Tuning a minibinder against a DNA alkylation repair enzyme family protein

The target is a DNA alkylation repair enzyme family protein from Bacillota.

Target sequence: MAEALKAMYNKEFLCRFGEKVHAVYSTFDTESFVSATIDEAWAGLELKARMHRITETLRTHLPIRYEEALDVLFAIDETCIGFPYLFFPDFVAMYGQEEEHWELSMKALERFTQRSSAEFAIRLFLLRDPGRVIEQMMLWSKHQSEHVRRLASEGCRPVCLGE

Starting binder: QLSVEEVVREALKKIGLDVDEFSSPNASRRVLEIRVMGYRIFFIRISSPEYLLDIWVVVDEDDEIKVEDFILIPKSKLR

All structures and binding outcomes here are computed predictions, and none has been checked by experiment.

1. What does p.Phe43Ile do to the starting binder, our first incumbent? Phe43, on strand 2, rests against the target's Phe83, Leu86 and Phe120. Result: predicted binding is weaker, and the mutation is dropped. Isoleucine only grazes target Glu119 and Phe120, and binder Trp56 loses touch with target Leu47. The smaller side chain probably cannot fill this hydrophobic patch.

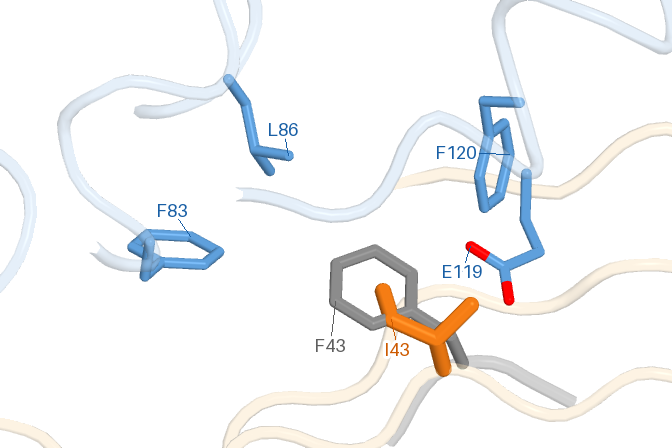
Close-up of p.Phe43Ile, with the old side chain gray, the new one orange, and target Phe83, Leu86, Glu119 and Phe120 blue. Each close-up shows one of several predicted models, with close polar atoms joined by dashes; the text counts only contacts that most of the models share.

2. How does p.Leu52Arg + p.Ile73Val fare? Leu52 on strand 3 and Ile73 on strand 4 both touch target Arg123, and Ile73 also meets target Leu127. Result: the mutant ranks far lower and is discarded. No reliable docking emerges. Placing an arginine beside Arg123 could cause repulsion, while valine could loosen the packing, but the effects cannot be separated.

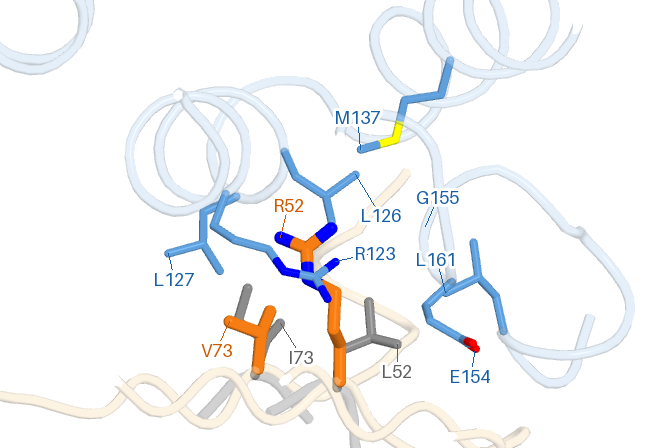
The p.Leu52Arg + p.Ile73Val mutant laid onto the incumbent's pose, near target Arg123, Leu126 and Leu127.

3. Does p.Val4Ile make a difference? Val4, in the binder's first helix, has no consistent contact with the target. Result: predicted binding is essentially unchanged, so the incumbent stays. Isoleucine makes no steady contact either, which likely explains why the extra carbon matters so little.

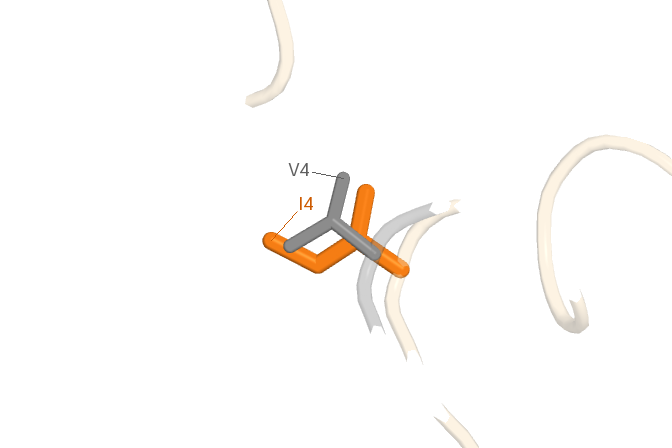
The p.Val4Ile site, with no target residue near enough to draw.

4. What happens with p.Val58Phe? Val58, on strand 3, leans against target Leu5. Result: computed binding goes down sharply, and valine stays. The mutant cannot be placed on the target with confidence. An aromatic ring may be too bulky for a space that suits valine.

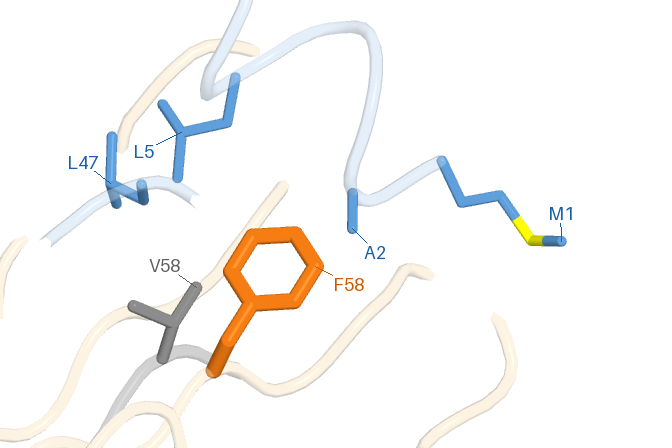
The p.Val58Phe mutation beside target Met1, Ala2, Leu5 and Leu47.

5. What about p.Ile73Leu? In the incumbent, this strand 4 isoleucine lies against target Arg123 and Leu127. Result: predicted binding is much weaker, with no dependable binding geometry, and the mutant is set aside. Leucine has the same size but branches farther from the backbone and is less suited to strands. Since the valine-containing pair also fared badly, the site may need both isoleucine's branching and its length.

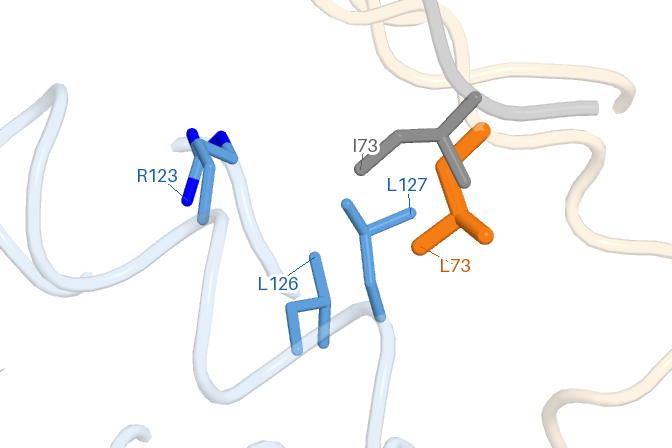
The p.Ile73Leu mutation with target Arg123, Leu126 and Leu127.

6. How does the complex respond to p.Glu61Asp? Glu61 sits in a binder loop and just brushes target Met1. Result: the mutant ranks about level with the incumbent and is not adopted. Aspartate keeps the charge but has no lasting contact, suggesting that the brush with Met1 contributes little.

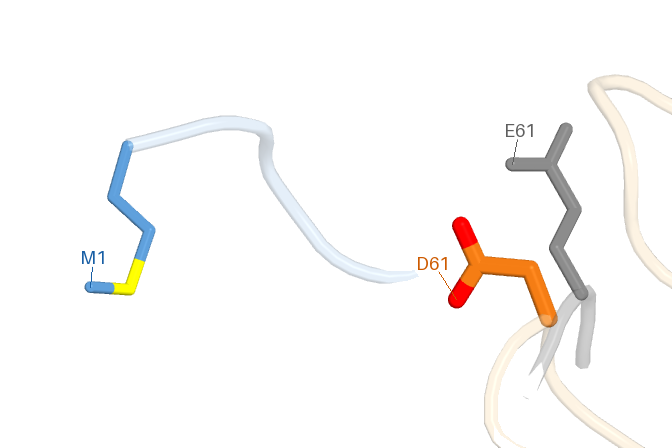
The p.Glu61Asp mutation near target Met1.

7. What comes of p.Asp69Glu + p.Leu78Phe? Asp69, on strand 4, forms a salt bridge with target Lys48 and touches Phe120, while the loop residue Leu78 meets target Leu126 and Pro130. Result: the modelled interface deteriorates, and neither mutation is kept. Glu69 retains the same partners, and Phe78 trades target Leu126 for Ile134. New contacts appear elsewhere, but binder Arg45 loses its hydrogen bond to the target's Glu119 backbone and its packing against Glu119 and Arg123. Either larger side chain might be nudging the binder out of position.

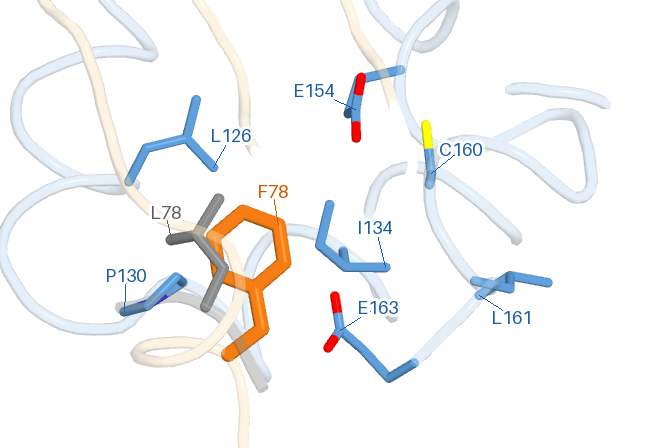
The p.Leu78Phe mutation with nearby target residues, including Leu126, Pro130 and Ile134.

8. What is the effect of p.Leu52Asp? This strand 3 leucine lies against target Arg123. Result: the mutation is predicted to destabilize the complex severely, so leucine remains. No convincing bound arrangement is found, although aspartate might have paired with arginine. With both charges now faring poorly here, one as part of a pair, nonpolar packing seems to be what the position needs.

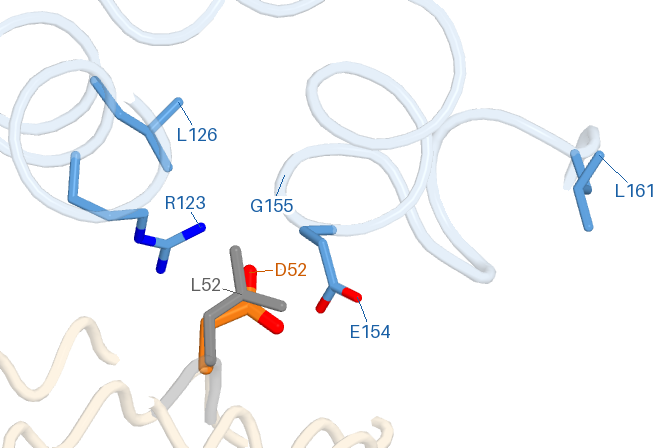
The p.Leu52Asp mutation among target Arg123, Leu126, Glu154, Gly155 and Leu161.

9. Where does p.Phe43Tyr land? It adds a hydroxyl to the strand 2 ring that contacts target Phe83, Leu86 and Phe120. Result: it ranks lower, and the incumbent holds. Tyrosine keeps only Phe120. Binder Arg45 loses its hydrogen bond to target Glu119, and both it and binder Ile73 lose their packing against target Arg123. Taken with the isoleucine mutant, this suggests a site that prefers a full-sized ring without a polar tip.

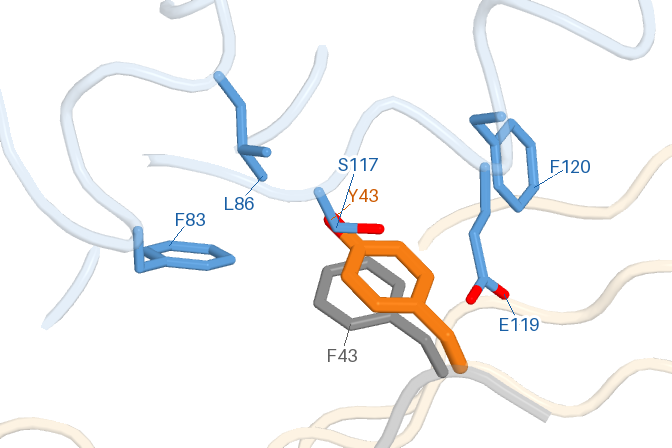
The p.Phe43Tyr mutation with target Phe83, Leu86, Ser117, Glu119 and Phe120.

10. How does p.Tyr39Phe + p.Trp56Leu compare? Tyr39, on strand 2, touches target Ala4 and Leu5, while Trp56, on strand 3, spans target Leu47, Lys48, Met51, Phe83 and Phe120. Result: predicted binding is stronger, and this mutant becomes the incumbent. Phe39 keeps its neighbours, and Leu56 holds on to Lys48, Phe83 and Phe120. Binder Arg45 gains a hydrogen bond to the target's Arg150 backbone and stops packing against Arg123. Shedding bulk or a hydroxyl may let the sheet settle more comfortably, though neither mutation can be credited alone.

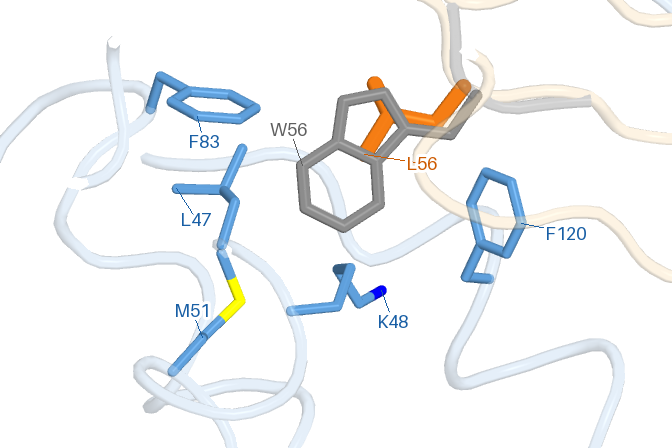
The p.Trp56Leu mutation facing target Leu47, Lys48, Met51, Phe83 and Phe120.

11. What follows from p.Leu52His + p.Glu68Lys? Leu52 contacts target Arg123 from strand 3, and Glu68 contacts target Leu47 from strand 4. Result: computed binding goes down steeply, and the pair is rejected. The binder's placement becomes uncertain. Histidine is another polar replacement for Leu52, and lysine brings positive charge near target Lys48, so either could be responsible.

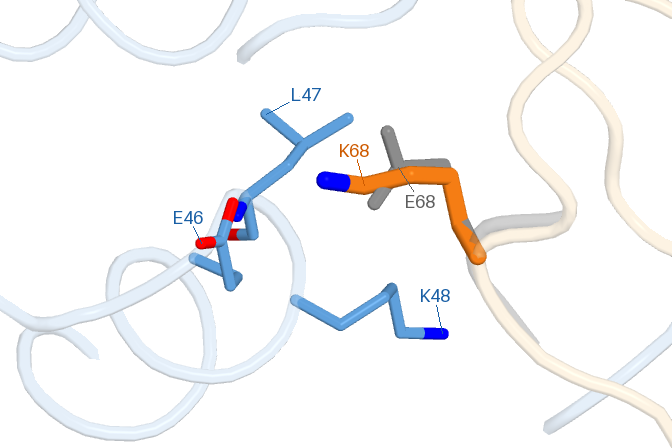
The p.Glu68Lys mutation laid onto the incumbent's pose, beside target Glu46, Leu47 and Lys48.

12. What does p.Leu32Tyr bring? Leu32, on strand 1, makes only glancing contact with target Arg150. Result: the mutant ranks far below the incumbent and is dropped. Tyrosine may crowd this spot, but without a trustworthy model of the complex, the contacts cannot explain the loss.

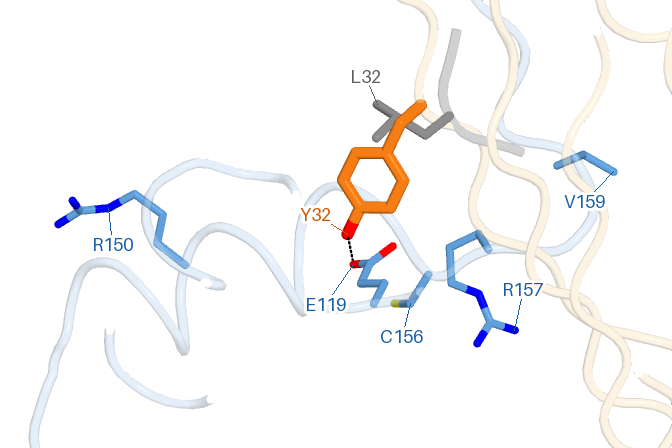
The p.Leu32Tyr mutation near target Glu119, Arg150, Cys156, Arg157 and Val159.

13. How does p.Asp54Glu play out? Asp54, on strand 3, sits against target Phe120 and forms a salt bridge with target Arg123. Result: predicted binding is far weaker, and aspartate is retained. The mutant finds no well-defined position on the target. Because the charge is unchanged, the likely problem is length, with the extra methylene pushing the carboxylate out of place.

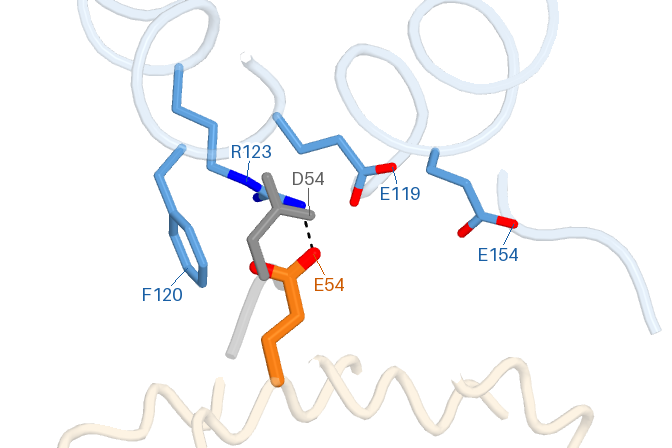
The p.Asp54Glu mutation with target Glu119, Phe120, Arg123 and Glu154.

14. What about p.Arg45Gln + p.Glu68Pro? Arg45, on strand 2, hydrogen-bonds to the backbone of target Glu119, Arg150 and Ser153, though it lies near the target's like-charged Arg123. Glu68, on strand 4, touches target Leu47. Result: the pair is predicted to destabilize the complex greatly and goes no further. No credible docking remains. Glutamine probably cannot reproduce arginine's hydrogen bonds, and proline tends to disrupt strands, so the blame cannot be assigned.

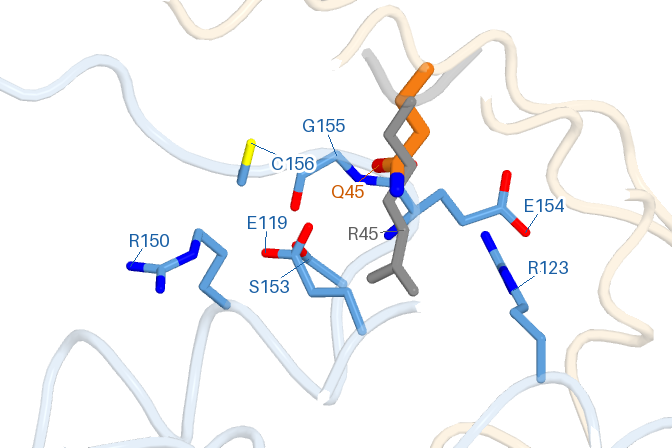
The p.Arg45Gln mutation laid onto the incumbent's pose, near target Glu119, Arg123, Arg150 and Ser153.

15. What happens with p.Arg30His? Arg30, on strand 1, touches target Ser153 in the starting design but has no steady partner in the incumbent. Result: the modelled interface improves, and His30 is carried forward. It nestles against target Arg150 and Ser153. A compact, mostly neutral ring plausibly sits beside Arg150 more easily than a long, positive side chain does.

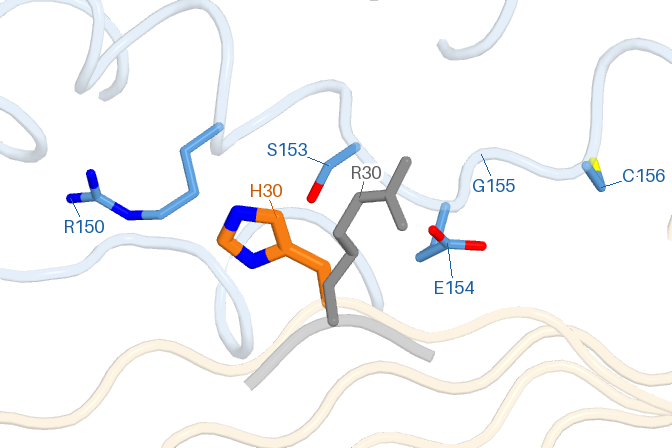
The p.Arg30His mutation with target Arg150 and Ser153 through Cys156.

16. How does p.Ile41Trp fare? Ile41, on strand 2, contacts target Leu5 and Phe83. Result: computed binding goes down a long way, leaving the incumbent in place. The prediction does not settle on a reliable complex. As at binder position 58, a large ring probably overfills the space beside target Leu5.

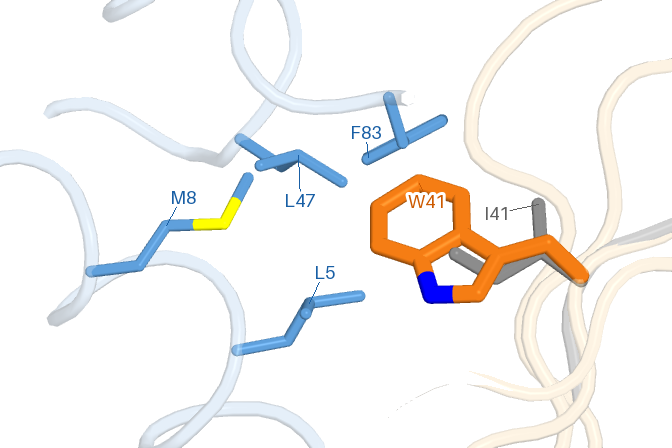
The p.Ile41Trp mutant laid onto the incumbent's pose, with target Leu5, Met8, Leu47 and Phe83.

17. What is the effect of p.Ile34Glu? Ile34, on strand 1, rests on target Phe83. Result: computed binding goes up, making this mutant the incumbent. Glu34 lies against target Gly82 and Phe83 and hydrogen-bonds to the Phe83 backbone, while binder Val36 loses its contact with that residue. Loops often leave backbone NH groups available to a carboxylate, and the new bond seems to outweigh the lost packing.

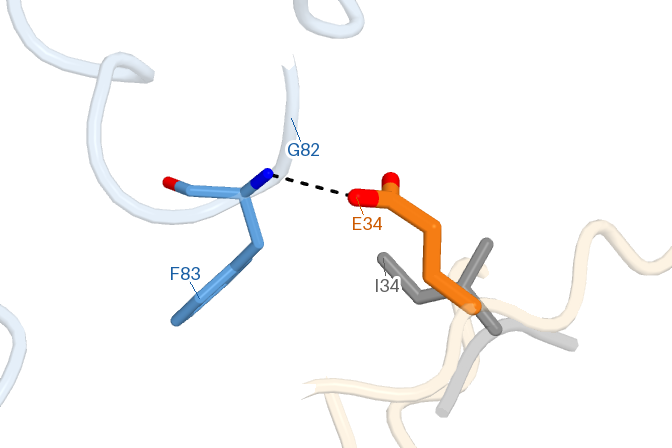
The p.Ile34Glu mutation beside target Gly82 and Phe83.

18. What does p.Asp69Asn do? Asp69, on strand 4, pairs with the charge of target Lys48 and touches target Phe120. Result: the mutant ranks far lower, with no assured placement on the target, and is discarded. Asparagine is similar in size but neutral, which points to the loss of the salt bridge as the cause.

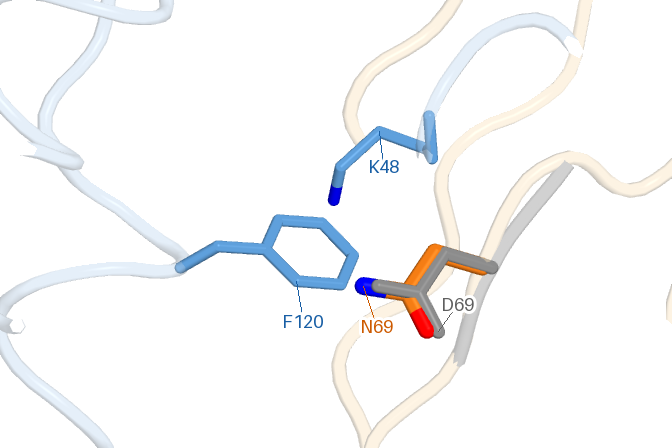
The p.Asp69Asn mutant laid onto the incumbent's pose, with target Lys48 and Phe120.

The best design overall is mutant 17, which carries p.Arg30His + p.Ile34Glu + p.Tyr39Phe + p.Trp56Leu. It ranks far higher than the starting binder, and its interface is predicted with confidence.

Final binder: QLSVEEVVREALKKIGLDVDEFSSPNASRHVLEERVMGFRIFFIRISSPEYLLDILVVVDEDDEIKVEDFILIPKSKLR

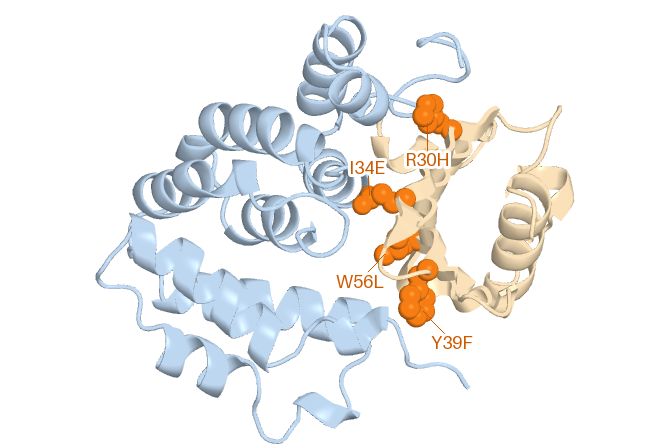
The final complex, with the target pale blue, the binder pale orange, and side chains that differ from the start as orange spheres.

So what does this target want? The predictions favor a sheet with closely fitted hydrophobic side chains. Binder Phe43 covers target Phe83, Leu86 and Phe120 better than isoleucine or tyrosine does. Compact Ile41 and Val58 suit target Leu5, while Leu52 and Ile73 give nonpolar packing against target Arg123. Binder Phe39 and Leu56 are favored as a pair.

Around that core, the predictions favor precisely placed polar groups. Short acids at binder positions 54 and 69 form salt bridges with target Arg123 and Lys48, respectively. Binder Arg45 and Glu34 hydrogen-bond to the target's backbone, and His30 fits against target Arg150 and Ser153.

They disfavor large aromatics at binder positions 32, 41 and 58, charge at 52, and loss of charge at 69. Even conservative swaps such as p.Asp54Glu and p.Ile73Leu make predicted binding much weaker, so length and branching deserve as much attention as chemical class.